User: Which surface of the FAS1 domain-containing protein from Rotaria is this 66-residue minibinder meant to cover?

Target: MSLEAIGVTEETETDGPFTLFAPNDAAFKKVPQDIFDRLSDPKNREELALAIGYHAVAGKALTAAQIQAMSLPARLETITGEFVTVTRQNNQIKVNDATIIASDIVGSNGIIHVIDKVLMPPSKSD

Starting binder: SRLKAAFSAFMAAYGGDFFNEENEEVEKEAVRLMLSLIRFLKDKKRRKLRRFFRFLYRIYLILKNQ

This is the structural model for those sequences.
């Protein structure tokens, strides 16, 4: 399939800014094998897309300083519509049960914070 | 491996120096997965998510051409 056919060449200057919570390699090793296998199955592409999107907040490029200046605990709406909870524990910023271990990595239209666990969206209860 | 590839692509797209030649097969899988997700989401009512993946893929193309 051509990249142009899926709209990749469209001008998208309104598609940001983003704050991305990116797991490192060690974080991926903590994912239980059954969950990893399920998300790797092509039948579950929507679930994988939602899991990836749960790591991104749209409309804001939040620095670590800005997050620490917030009234914590706070909720941030991700691009899936689900929320992550940001707390402070032991002078570290936590996103749900993950800890930010490297912060303020500047991207072209956003900021990346590296986390030590993969964020799992709420998958039931609704 | 697909989940790891997808998140490695996020790091490469934003950080610009996460990928290297030793991760070429991971990069190819991540790109293929991002394009598959963009196509899949085009047929769903998930505009924010589709735009986010499209934005990441454009960043990847810019970084790859450096």
């Amino acid at each position: 399939m051509s990249l142009e056919a899926i709209g990749v060449t469209e001008e998208t200057e309104t598609d940001g800014p983003f704050t991305l919570f990116a797991p490192n390699d060690a974080a991926f090793k903590k994912v239980p094998q059954d969950i990893f296998d399920r998300l790797s199955d092509p039948k579950n592409r929507e679930e994988l897309a939602l899991a990836i999107g749960y790591h991104a907040v749209a409309g804001k490029a939040l620095t670590a300083a800005q997050i620490q200046a917030m009234s914590l605990p706070a909720r941030l709406e991700t691009i899936t519509g689900e929320f992550v909870t940001v707390t402070r524990q032991n002078n570290q910023i936590k996103v749900n049960d993950a800890t930010i271990i490297a912060s303020d990595i500047v991207g072209s239209n956003g900021i990346i914070h590296v986390i030590d666990k993969v964020l799992m969206p709420p998958s039931k209860s609704d | 491996s697909r989940l790891k590839a997808a998140f490695s692509a996020f790091m490469a797209a934003y950080g610009g120096d996460f990928f290297n030649e030793e991760n070429e097969e991971v990069e190819k899988e991540a790109v293929r997965l991002m394009l598959s997700l963009i196509r899949f989401l085009k047929d769903k009512k998930r505009r924010k998510l589709r735009r986010f993946f499209r934005f990441l893929y454009r960043i990847y193309l810019i970084l790859k051409n450096q």

Expert: The site spans helices, strands and loops. It combines nonpolar target residues, such as I6, F18, L48 and I105, with charged ones, such as D15, R45 and E46. Every structure and binding effect described here is computed, not measured. The starting binder has three helices and no reliably predicted position on the target.

User: What does R to A at binder position 2 do?

Expert: The design ranks about level with the start, which remains the running best. Helix 1 loses a long, positive side chain, but neither version is placed firmly enough to assign contacts.

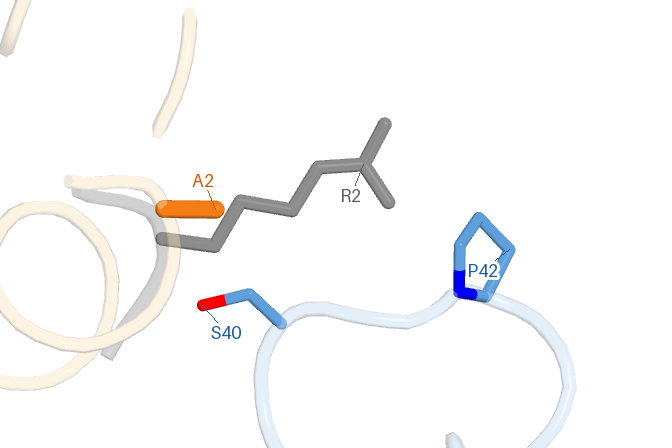
R to A at position 2, with the old side chain gray, the new one orange, and target S40 and P42 blue. The close-ups each come from a single predicted structure, whose polar contacts are dashed; the discussion ignores those that don't recur across predictions.

User: And Y to A at position 14 with R to E at position 54?

Expert: The ranking is essentially unchanged, so the pair is not kept. Removing a ring from helix 1 and reversing a charge in helix 3 leaves the placement uncertain.

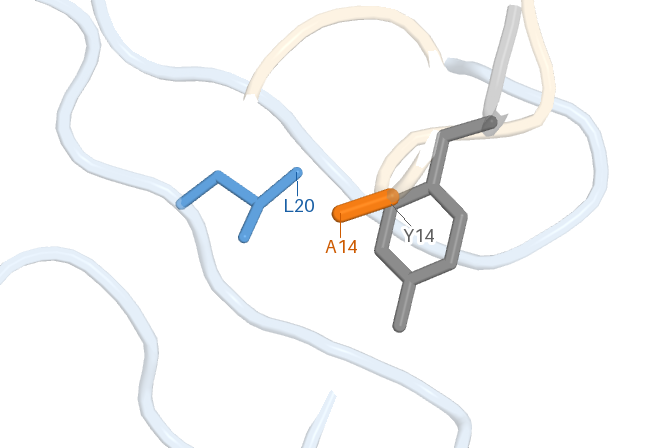
Y to A at position 14 near target L20, with the old binder laid onto the new pose.

User: What about L to Y at position 41?

Expert: It is computed to be roughly neutral, and the start stands. With an aromatic side chain here in helix 2, the binder still finds no definite position.

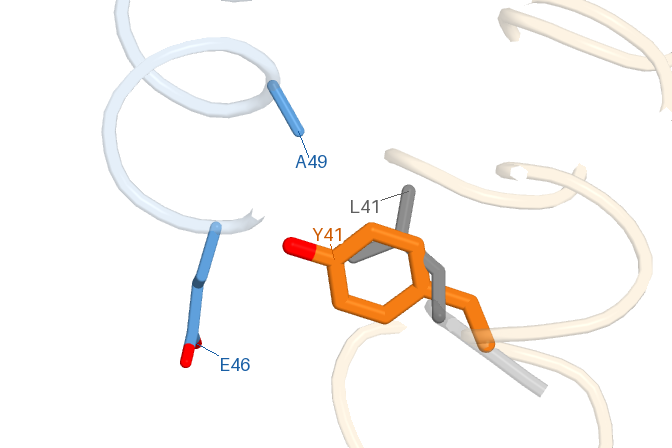
L to Y at position 41, with target E46 and A49.

User: How does R to L at position 39 fare?

Expert: It ranks lower than the start and is dropped. Helix 2 trades a charge for a nonpolar group, but there are no dependable contacts to explain the loss.

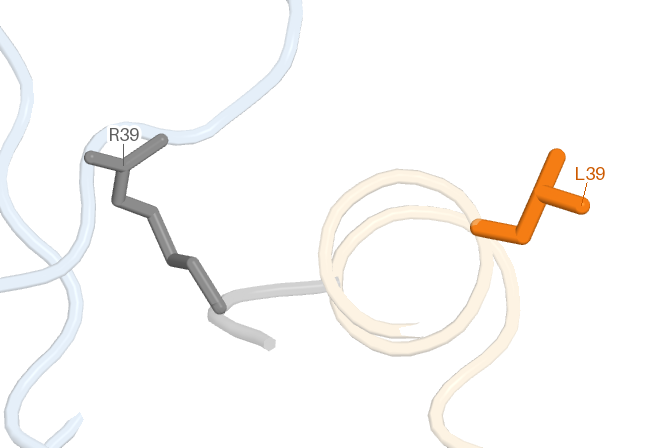
R to L at position 39, with the old binder laid onto the new pose and no target residue close enough to draw.

User: And R to S at position 58?

Expert: Predicted binding stays about the same, so R58 remains. A small polar residue here in helix 3 leaves the pose unresolved.

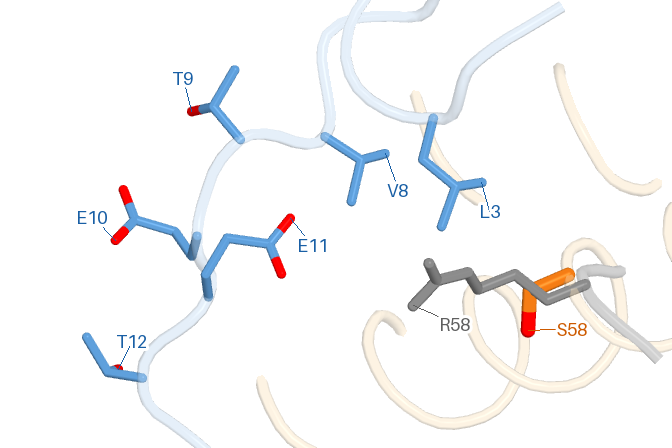
R to S at position 58, with target residues including L3, V8 and T12.

User: What follows from L to A at position 49?

Expert: This is computed to be unfavorable relative to the start and is discarded. Trimming nonpolar bulk from helix 3 might cost packing, though no trustworthy pose confirms that.

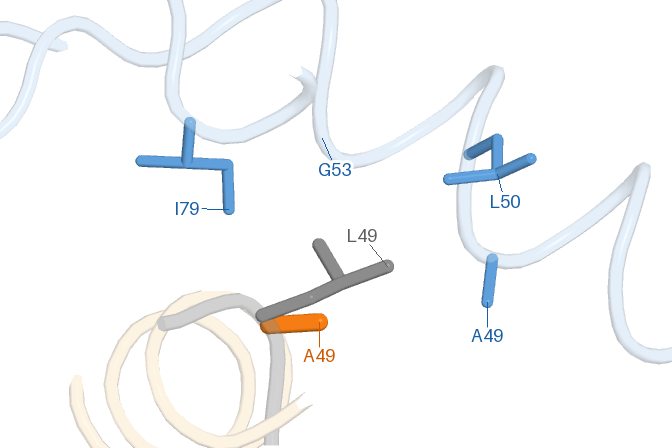
L to A at position 49, with target A49, L50, G53 and I79.

User: What about F to Y at position 52 plus R to A at position 54?

Expert: The design ranks lower, so the start remains the running best. Both substitutions lie in helix 3, their effects cannot be separated, and the placement is still unclear.

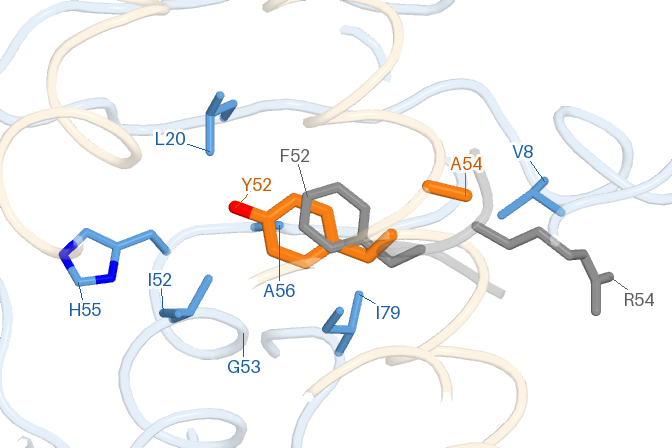
F to Y at position 52 and R to A at position 54, with target residues including V8, I52 and A56.

User: And F to W at position 55?

Expert: It is predicted to improve binding greatly, and this design becomes the running best. The binder now takes a defined pose. W55, in helix 3, rests against target F18, L20 and G110 and hydrogen-bonds to the backbone of target S108. Tryptophan offers a broader ring than phenylalanine and an NH donor, which plausibly suits a nonpolar patch bordered by exposed backbone.

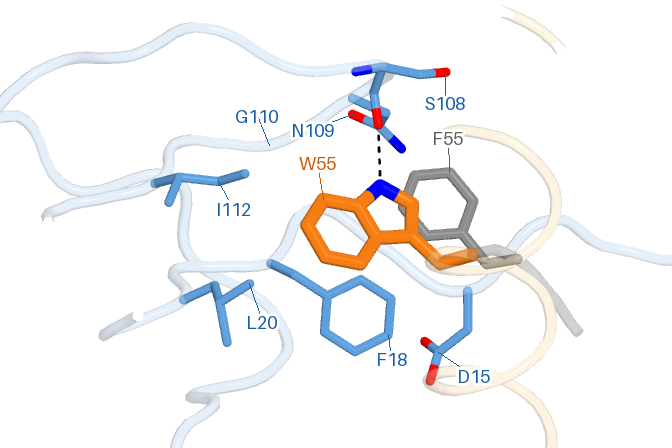
F to W at position 55, with target residues including F18, L20, S108 and G110.

User: With W55 in place, what does R to F at position 2 do?

Expert: It ranks lower, so R2 stays. Arginine touches target I105 and hydrogen-bonds to the S103 backbone. Phenylalanine keeps I105 and reaches V114 but cannot make that bond. Binder I59 gains contacts while L3, A9 and F10 each lose one, suggesting that helix 1 sits less well.

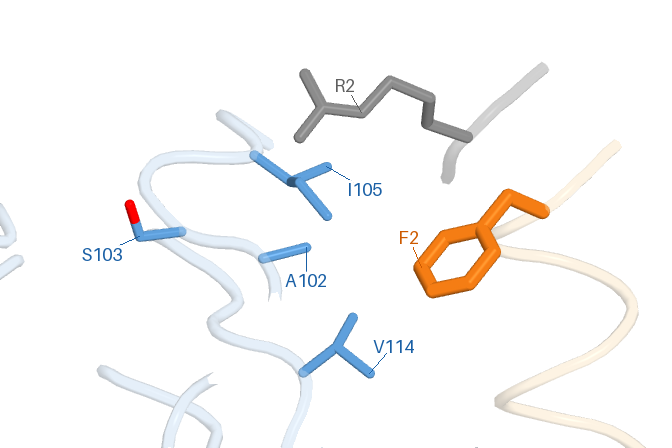
R to F at position 2, with target A102, S103, I105 and V114.

User: How about L to P at position 41?

Expert: This is predicted to impair binding severely and is rejected. L41 lies against target A49, whereas the proline design has no reliable placement. Proline lacks the backbone NH that a helix uses, so it probably distorts helix 2.

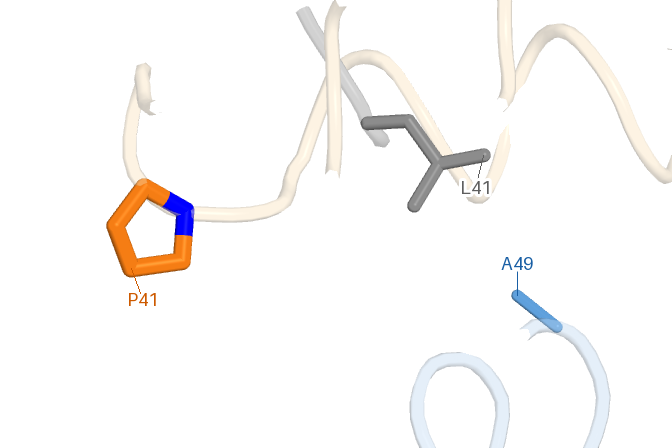
L to P at position 41 near target A49, with the variant laid onto the earlier design's pose.

User: And L to E at position 35 with R to K at position 39?

Expert: The pair is computed to be unfavorable and is not kept. In helix 2, L35 meets target I6, and E35 meets both M1 and I6. K39 touches target A5 in place of arginine's M1 and I6, while binder L61 picks up target L3. A carboxylate among nonpolar groups may be costly, but either substitution could be responsible.

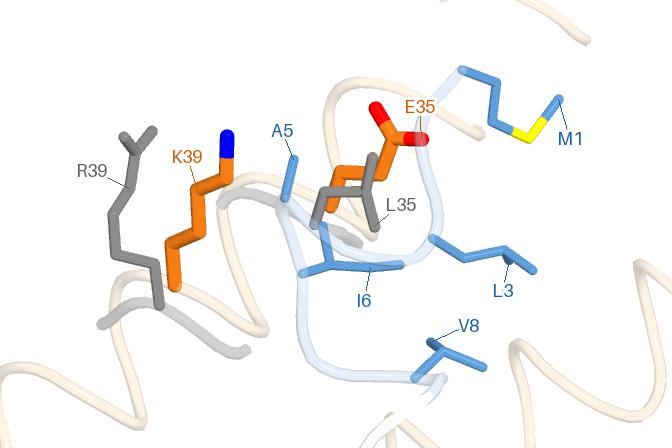
L to E at position 35 and R to K at position 39, with target residues including M1, A5 and I6.

User: What about Y to F at position 14 with L to I at position 41?

Expert: That design ranks lower than the running best, which is retained. The ring at 14 keeps target L48 and I52 but exchanges F28 for H55. I41 touches target A49 as leucine does, and binder L49 loses target L50. The missing hydroxyl or isoleucine's weaker helix preference could matter, but neither is isolated.

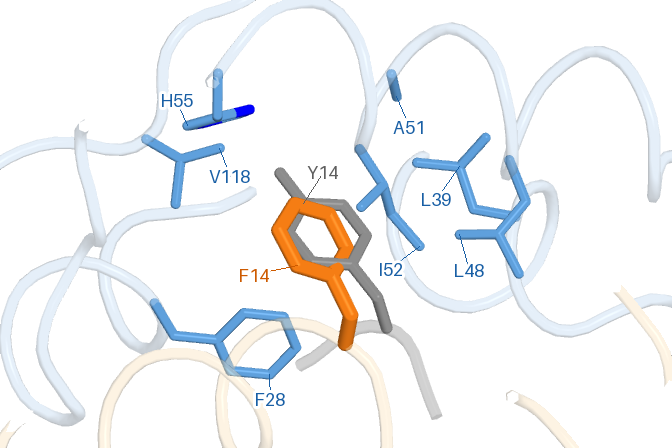
Y to F at position 14, with target residues including F28, L48, I52 and H55.

User: How does R to L at position 39 fare alongside W55?

Expert: It is predicted to impair binding here too, so R39 stays. Both side chains lie against target M1 and I6, leaving the difference unexplained by contacts.

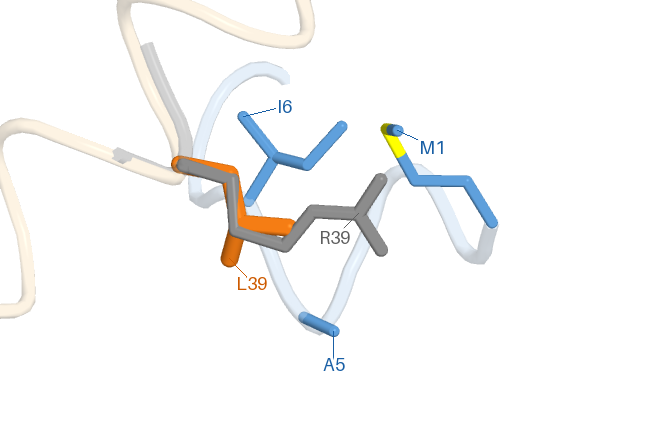
R to L at position 39, with target M1, A5 and I6.

User: And A to G at position 13 with R to Y at position 50?

Expert: This design ranks higher and becomes the running best. In helix 1, A13 rests on target F28, whereas G13 only grazes F28 and F36. In helix 3, Y50 preserves arginine's hydrogen bond to the target I6 backbone. Binder R54 and R58 gain contacts with target T12 and E13, respectively, so helix 3 may settle better, though neither substitution can take the credit alone.

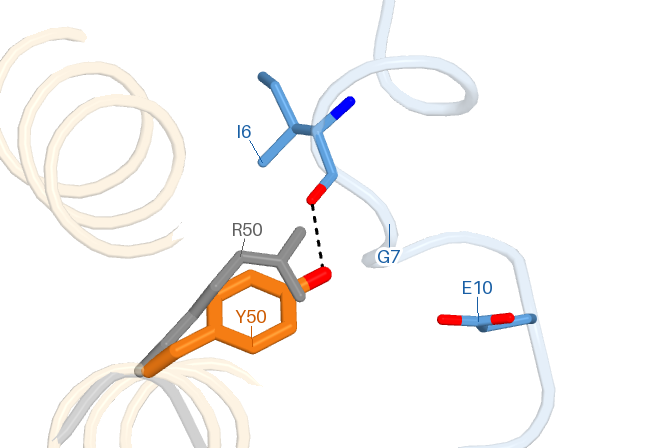
R to Y at position 50, with target I6, G7 and E10.

User: Keeping G13, Y50 and W55, what does F to Y at position 10 do?

Expert: It is computed to be unfavorable and is dropped. F10, in helix 1, nestles among target L20, A22, P23, I52 and H55. Tyrosine retains only I52, adding a hydrogen bond to its backbone. Accommodating the hydroxyl seems to cost more packing than the bond repays.

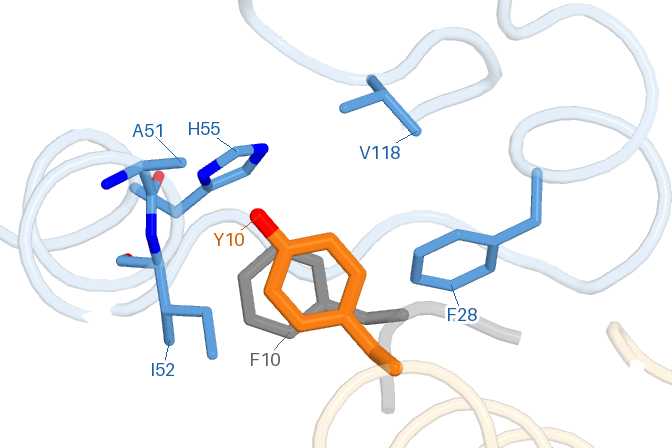
F to Y at position 10 near target F28, I52 and H55, with the old binder laid onto the new pose.

User: What about R to Y at position 2 with W to L at position 55?

Expert: The design ranks far lower, and neither substitution is kept. L55 touches target D15, F18 and N109, losing tryptophan's contacts with L20 and G110 and its hydrogen bonds to the S108 and N109 backbone. The pose shifts: position 2 leaves target S103 and I105 for S40 and P42, and binder L3 moves to target F36 and L39. Both anchors may be weakened, but their shares are unknown.

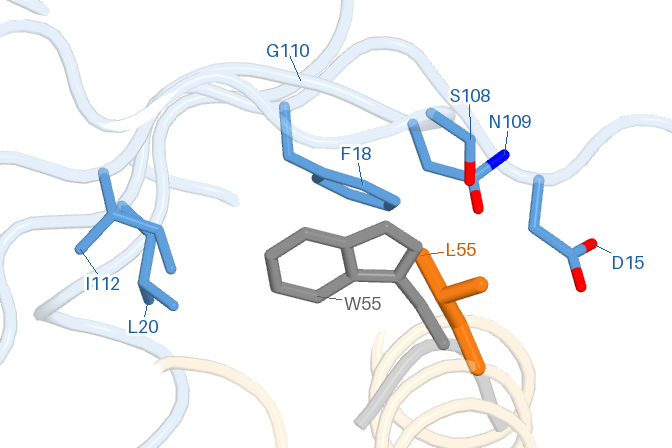
W to L at position 55, with target residues including D15, F18, L20 and N109.

User: And G to F at position 16?

Expert: This ranks far higher and becomes the running best. Glycine, in the loop after helix 1, makes no consistent target contact, while phenylalanine reaches target L48. Binder Y14 also gains target L39 and H55. The new ring likely extends the nonpolar cluster around Y14.

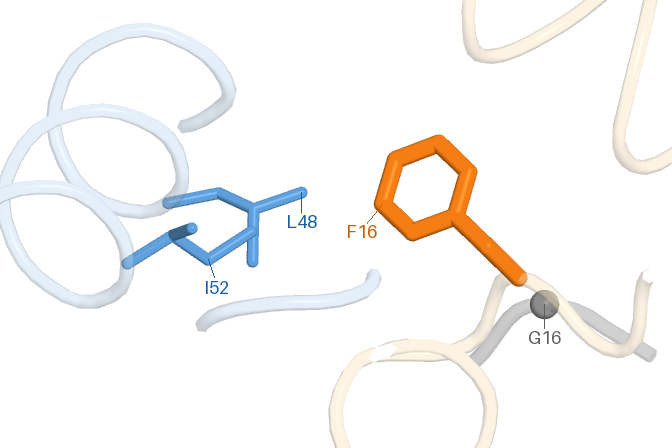
G to F at position 16, with target L48 and I52.

User: Which design is best overall?

Expert: The one carrying G13, F16, Y50 and W55 ranks far higher than the start and has a confidently predicted interface.

Its sequence: SRLKAAFSAFMAGYGFDFFNEENEEVEKEAVRLMLSLIRFLKDKKRRKLYRFFRWLYRIYLILKNQ

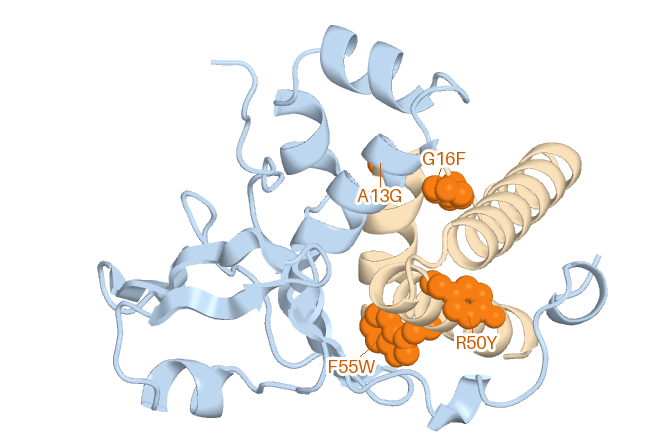
The whole final complex, with the target pale blue, the binder pale orange, and side chains that differ from the start as orange spheres.

User: What does this target want from a binder?

Expert: The predictions favor aromatic side chains on its nonpolar patches. The clearest cases are tryptophan at binder position 55, which covers target F18 and L20 while bonding to nearby backbone, and phenylalanine at 16, against target L48. Position 10 prefers phenylalanine to tyrosine, and Y14 spans target F28, L48 and I52. G13 and Y50 are supported only as a pair.

In the final model, binder L35 and I38 cover target L3 and I6, while binder L41, L49, F52 and F53 line the target helix bearing A49 and I52. Arginines supply polar links: R2 and R39 bond to the target backbone at S103 and I6, R46 pairs with target E46, and R51 and R54 pair with target D15.

The predictions argue against proline at 41, shrinking L49 to alanine, and trading R2 or R39 for a nonpolar side chain, even one that still touches the target.